Biochemist: The target is a hydrophobin from an unclassified Pseudogymnoascus: MRTSIILAAVALLTPSLAAYTCPSSLGPLNTPKCCVGYSEIDCTDPSEAPKNFSDFLRLCGEANGKDPNCCLVLPGTNSVADCRPAPVTLD

The starting nanobody is: QVQLQESGGGLVQAGGSLRLSCAASGSSISSYIMGWYRQAPGKQRELVAVIKDDKPDYADSVKGRFTISRDNAKNTVYLQMDSLRPEDTAVYYCNALTRGIGVEEYWGQGTQVTVSS

The predicted pose of the binder on its target:
């Protein structure tokens, strides 16, 4: 379980440059990848950090028509052990 | 739904070996993607090894030295750790990850591995 401890009163939020992030509901499947379908096949990193879901979809489409996935990746490798479809989300 | 209990940790000299065990109860380990994580003091917990459908995979830092395996009859997952180094010192956690659309994780309480030089 990830414990989110927010100890300070919410201050005025500054806009940040958002990147697409895999939602916390997918737990350790936290790495955006472009794969053949919703699978672990031929997964590659997007050519740049996706700005949002539409951008993620575009980047993967430009990579030989691949699909956006959130994957469990072994540290220090390009190996993916499990992937799920990347949700359309603003997380 | 699944309860996990790690064992086999301890103090070992560099170059030595340990075998960790993760005994599961409440559900069959075959229903999960089983993994080992570790957390050294002051560092983030990191995935070390995973086994899905009897296909193991490893973090680069342990490849060739660690072996994950499972015994479905004993409902137990193992981590054989060889050629241990001081940087392998950490609490090692067993993890079970559900399959399918929803993702839930189950964790053991951890077992300490300390590698002295």

Where do they meet?

Structural biologist: Every structure and binding verdict here comes from computation, with nothing measured. Numbering runs sequentially along each chain, without an antibody scheme. The nanobody's framework and CDR2 cover the target's L72, L74 and P75, while its K52 forms salt bridges with target E40 and D82. CDR3 lies against target L26 and P28 and hydrogen-bonds through its backbone to target R84. Each mutant is compared with the template, the best design so far.

Biochemist: Take L97→M, in CDR3. Is this mutant predicted to bind worse than the template?

Structural biologist: Yes, far worse. L97 rests on the target's P28, whereas the mutant has no reliable placement. Methionine is also hydrophobic, though unbranched and more flexible, so greasiness alone seems insufficient here.

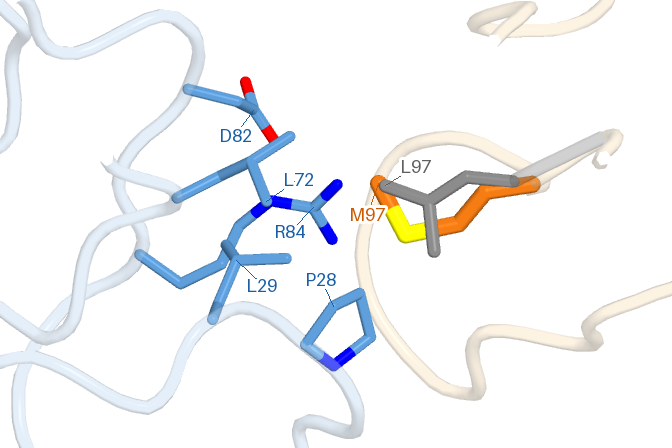
L97→M laid onto the template's pose near target P28, L29 and L72, with the old side chain gray, the new one orange and target residues blue. These views use one predicted model apiece and draw its polar contacts as dashes; the text goes by what most predictions agree on, which may be fewer bonds.

Biochemist: With I33→S in CDR1 and Y58→K in CDR2, is modelled binding impaired?

Structural biologist: Yes, severely. I33 lies against target D82, and Y58 grazes target L74 and T77. The mutant finds no convincing pose. Both mutations remove nonpolar surface, but their effects can't be separated.

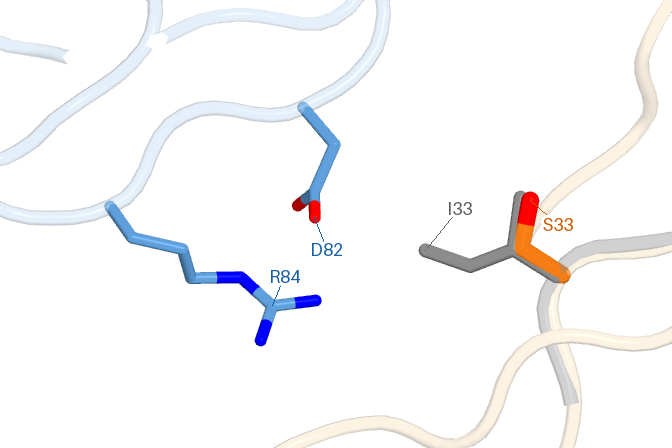
I33→S laid onto the template's pose, beside target D82 and R84.

Biochemist: Y58→L with L97→S. True or false: this mutant is predicted to outperform the template.

Structural biologist: False, it falls far short, and its placement is uncertain. Serine is probably too small and polar to replace leucine against target P28, though losing the ring at binder position 58 may also matter.

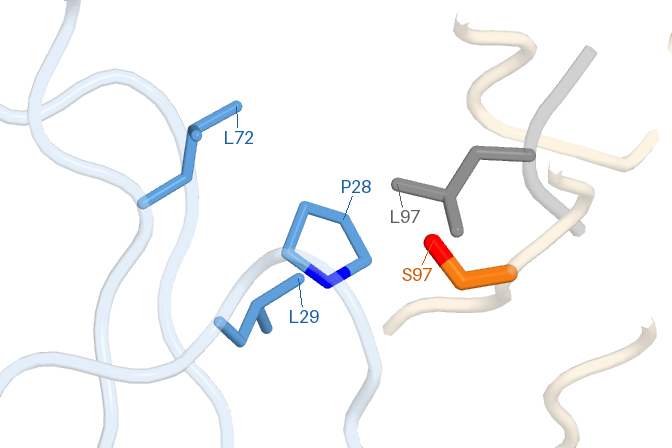
L97→S with target P28, L29 and L72.

Biochemist: Does D57→Y, in CDR2, cost us any predicted binding?

Structural biologist: No, it gains, and becomes the template. D57 contacts only the target's L74; tyrosine keeps that and reaches target V80 and A81, although the binder's V50 slips off L74. An uncharged side chain plausibly suits this nonpolar patch better than a carboxylate, which prefers water.

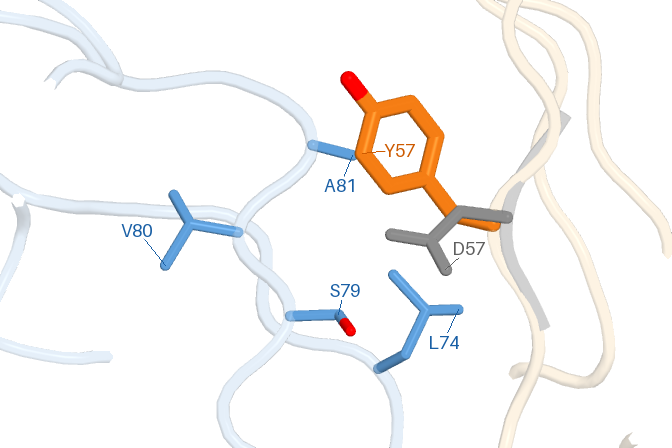
D57→Y with target L74, S79, V80 and A81.

Biochemist: Do Y57→R, G100→A and I101→A undermine what the template does well in the model?

Structural biologist: Yes, badly, and the pose shifts. Residue 57 leaves target L74, V80 and A81 and merely brushes target Y38. In CDR3, G100's backbone hydrogen bond to target R84 goes, as does I101's light touch there. Either the new charge or the altered loop could be responsible.

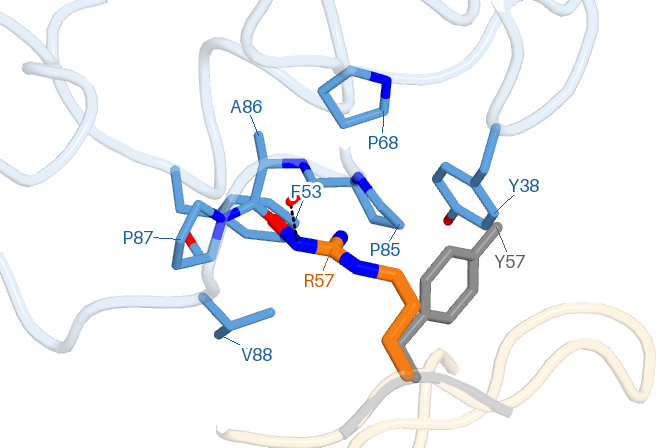
Y57→R with the old binder laid onto the new pose, among target residues including Y38, F53 and P85.

Biochemist: Should I expect G100→S alone to boost binding?

Structural biologist: No, expect a steep decline. G100 offers its backbone to target R84, and with serine no dependable pose emerges. Glycine allows backbone angles and close approaches that other residues resist, and this loop may need that freedom.

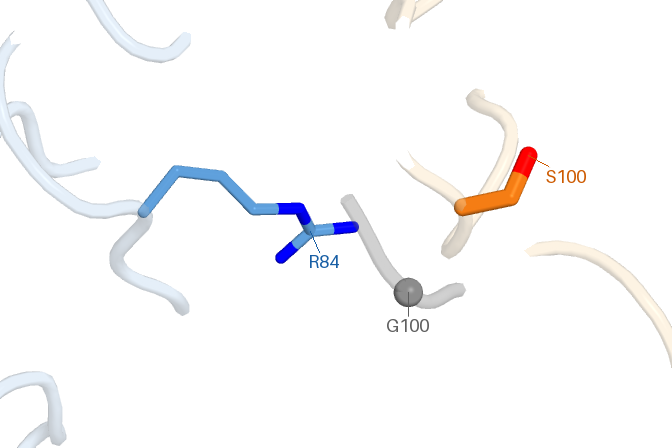
G100→S beside target R84.

Biochemist: For V103→R, in CDR3, is computed binding worse than the template's?

Structural biologist: Yes, much worse. V103 sits against target L26, but the mutant can't be placed with confidence. A long, positive side chain seems a poor match for that leucine, especially with the target's own R84 nearby.

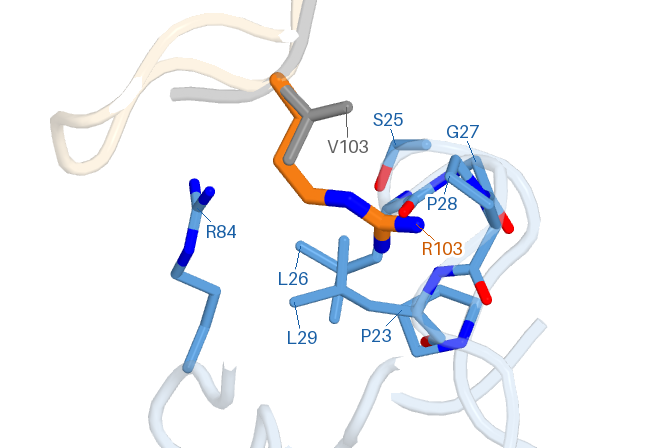
V103→R laid onto the template's pose, near target S25, L26, P28 and R84.

Biochemist: Next, V50→K, Y57→E and G100→Q. Is predicted binding impaired?

Structural biologist: Yes, heavily, leaving no trustworthy pose. In the template, V50 skims target L72, L74 and A81, Y57 covers that patch, and G100 bonds to target R84. Charges beside nonpolar residues look costly, but replacing the glycine might be enough by itself.

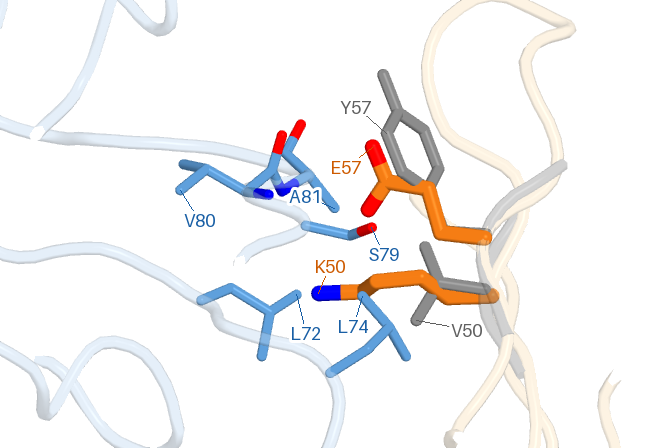
Y57→E and V50→K laid onto the template's pose, by target L72, L74, V80 and A81.

Biochemist: G100→P. True or false: the model favors it over the template.

Structural biologist: False, it does far worse. The pose that joins G100 to target R84 gives way to no clear arrangement. Proline restricts the backbone and lacks an amide hydrogen; together with serine, it suggests that glycine itself matters.

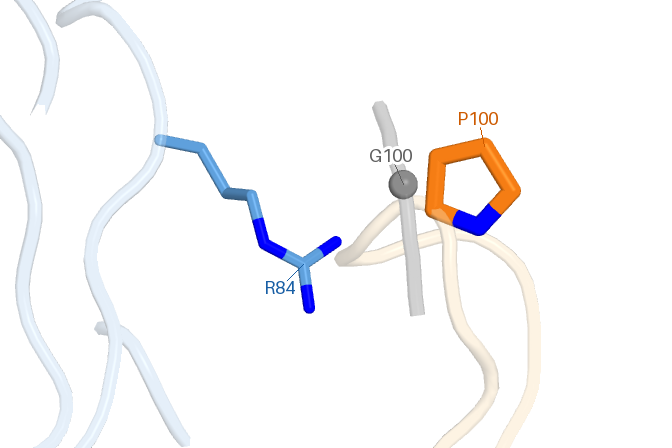
G100→P laid onto the template's pose, beside target R84.

Biochemist: Do Y57→Q, L97→Y and I101→E cost anything in computed binding?

Structural biologist: No, binding improves, and all three go into the template. Where L97 meets only target P28, Y97 spans P28, L29, L72 and D82 and hydrogen-bonds to D82. A ring with a polar tip fits that mixed surface well. Q57 keeps target L74 and A81 but gives up V80, and E101 only grazes target L26 and R84. The binder's V50 also regains L74, and its K52 packs against D82. Y97 is the tempting explanation, but it isn't isolated.

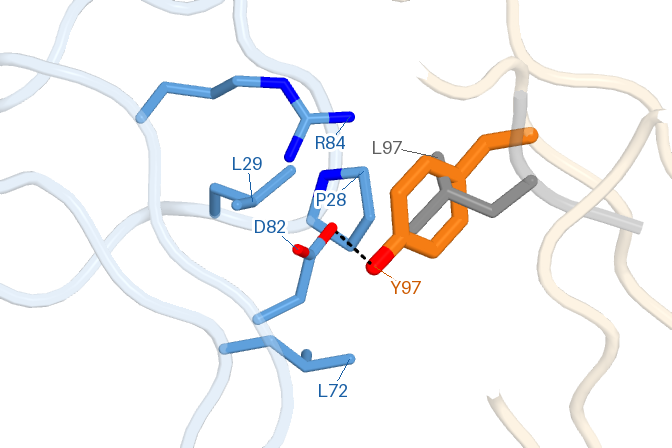
L97→Y with target P28, L29, L72, D82 and R84.

Biochemist: Do G100→E and E101→Y undermine the template's predicted binding?

Structural biologist: Yes, it weakens. Neither new residue holds a lasting contact, so G100's bond to target R84 and E101's light touches disappear. The binder's Q57 gains a hydrogen bond to target V80's backbone, apparently too little to compensate. Even an acidic residue at 100 fails to engage the arginine.

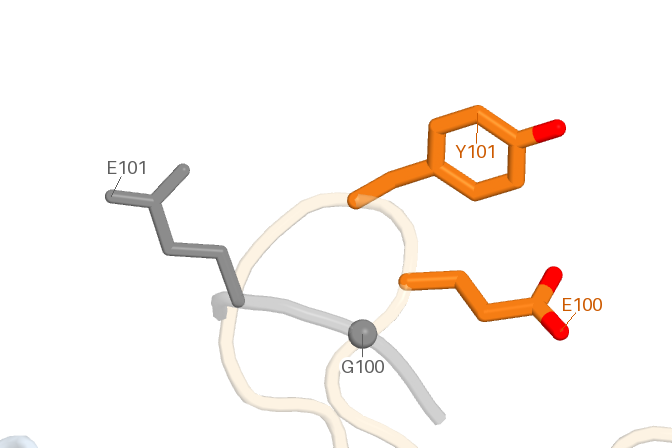
E101→Y and G100→E, with the old binder laid onto the new pose and no target residue close enough to draw.

Biochemist: Should I expect a boost from Y97→V with E101→A?

Structural biologist: No, expect a decline. Valine just reaches target P28, losing tyrosine's broad packing and its bond to target D82, while A101 remains marginal. The binder's K52 stops packing on D82, though K52 and Q57 gain hydrogen bonds to the target backbone at A81 and V80, respectively. This supports a role for tyrosine, with the caveat that 101 changes too.

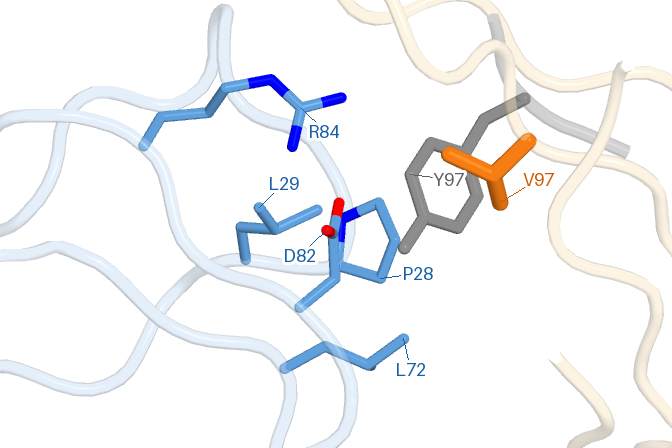
Y97→V with target P28, L29, L72, D82 and R84.

Biochemist: Take A59→S in CDR2, with R99→W and E105→Y in CDR3. Is the prediction worse than for the template?

Structural biologist: Yes, far worse, despite new contacts. S59 keeps alanine's contact with target P75. R99 hardly meets target R84, whereas W99 packs against L26, L29 and R84 and hydrogen-bonds to D82. Y105 adds target G27 to P28, and Q57 bonds to target V80's backbone. But the binder's T98 and G100 both lose their backbone bonds to R84. The bulky rings may displace the loop, costing more than their packing repays.

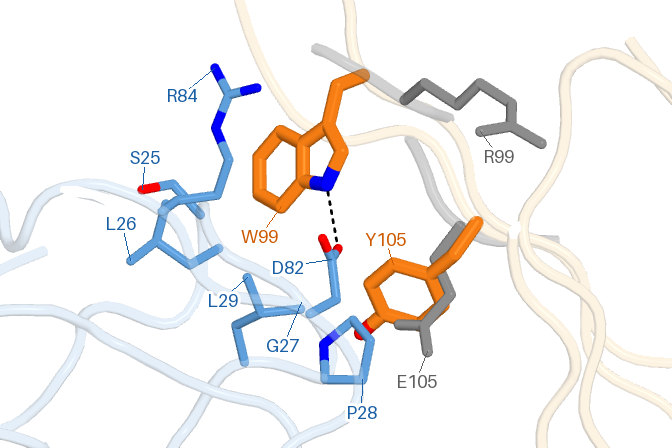
R99→W and E105→Y with target L26, G27, P28, L29, D82 and R84.

Biochemist: Does V103→T impair modelled binding?

Structural biologist: Yes, it does. Threonine has valine's shape and stays on target L26, even adding a backbone-to-backbone hydrogen bond with target S25. However, the binder's T98 loses its bond to target R84. That loss, or a hydroxyl beside leucine, may explain the drop.

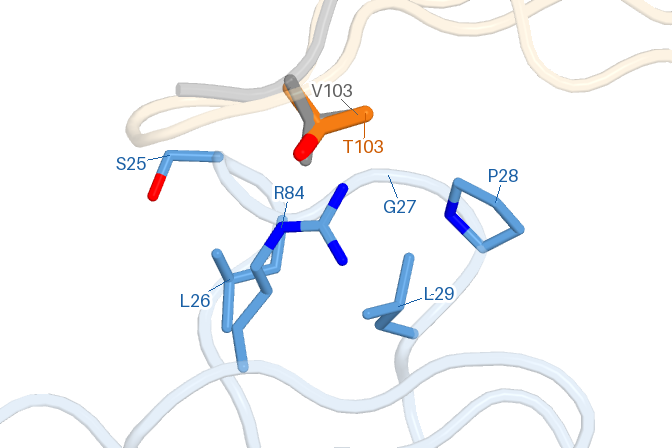
V103→T with target S25, L26, P28 and R84.

Biochemist: G100→D with V103→Q. True or false: these should beat the template in the model.

Structural biologist: False, they trail by a wide margin. Q103 still meets target L26, but D100 has no stable contact, and both it and T98 lack the backbone bonds to target R84. Y97 comes off target L72, and K52 stops packing on target D82. A new salt bridge from the binder's R99 to D82 and a K52 bond to target A81's backbone don't appear to make up for it.

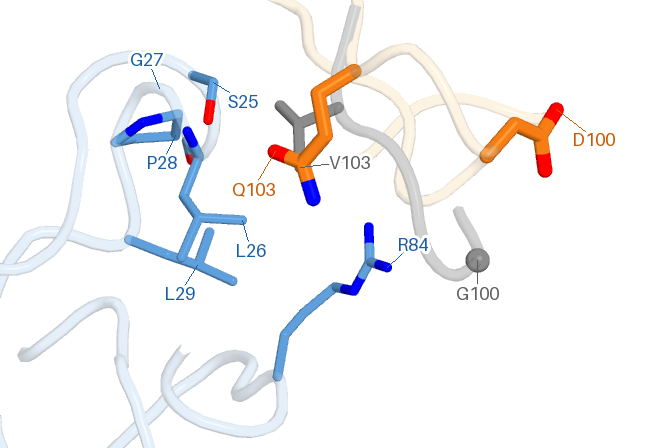
V103→Q and G100→D with target S25, L26, P28 and R84.

Biochemist: Is there a predicted cost to Q57→T with G102→V?

Structural biologist: No, there is a gain, and both join the template. T57 keeps target L74 and A81 and adds S79, while the binder's V50 trades L74 for A81. V102 only brushes target S25, where glycine had no steady contact. Yet R99's backbone now bonds to target R84, and V103's to the backbone of S25. Valine may stiffen CDR3 in a useful shape, though the credit could belong to either mutation.

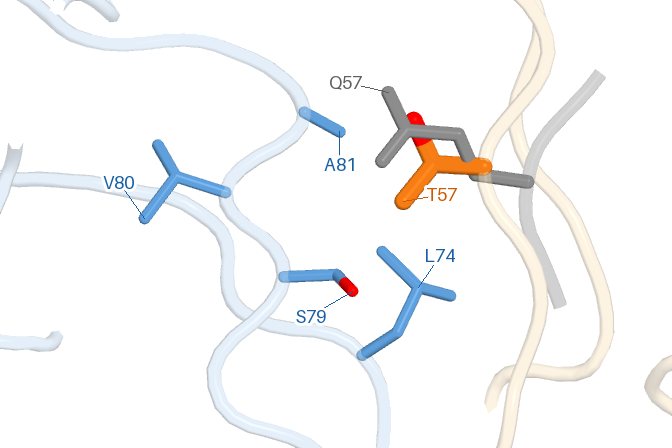
Q57→T with target L74, S79, V80 and A81.

Biochemist: Does E101→L undermine the template's computed binding?

Structural biologist: No, it keeps pace, and the template stays as it is. E101 lightly touches target S25 and L26; leucine instead packs against target P85, while the binder's V103 loses target G27. Those changes may cancel, and the negative charge seems dispensable.

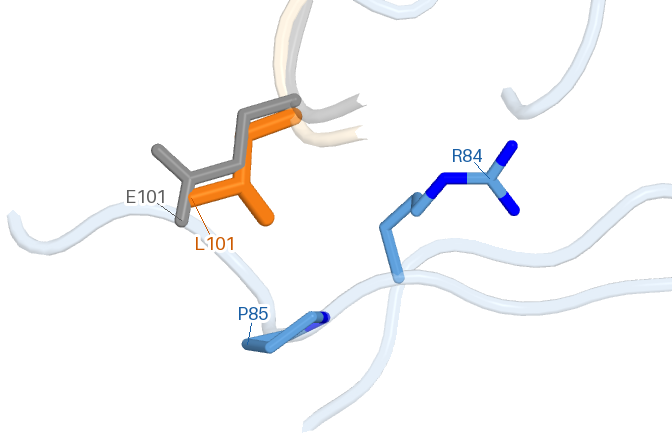
E101→L with target R84 and P85.

Biochemist: Which design comes out best overall?

Structural biologist: The one carrying D57→T, L97→Y, I101→E and G102→V. It has a confidently modelled interface and is predicted to bind far better than the starting nanobody: QVQLQESGGGLVQAGGSLRLSCAASGSSISSYIMGWYRQAPGKQRELVAVIKDDKPTYADSVKGRFTISRDNAKNTVYLQMDSLRPEDTAVYYCNAYTRGEVVEEYWGQGTQVTVSS

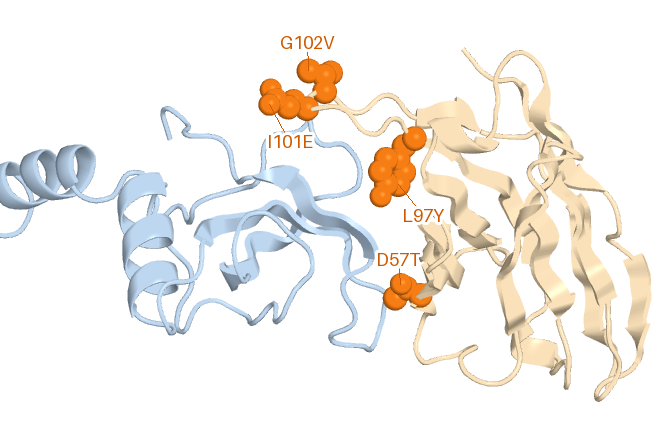
The final complex, with the target pale blue, the binder pale orange and side chains that differ from the start as orange spheres.

Biochemist: So what does this target want from a binder?

Structural biologist: The predictions favor a CDR3 whose backbone at 98 to 100 hydrogen-bonds to target R84, with glycine kept at 100. They favor tyrosine at 97, spanning target P28, L29 and L72 and bonding to D82, and a compact, nonpolar valine at 103 against target L26. Valine at 102 accompanies a better-anchored loop, while 101 accepts glutamate or leucine.

On the target's L74 and A81 patch, they favor an uncharged residue at binder position 57: tyrosine, glutamine and threonine all appear in improved designs. The binder's L47, V50, A59 and D60 cover target L72 to G76 and A81, I33 meets D82, and K52 pairs with E40 and D82, though none of these is tested alone.

They disfavor replacing G100, putting methionine or small residues at 97, making 103 polar or charged, and probably placing charges against the nonpolar patch. Above all, they disfavor extra packing that comes at the expense of the backbone bonds to target R84.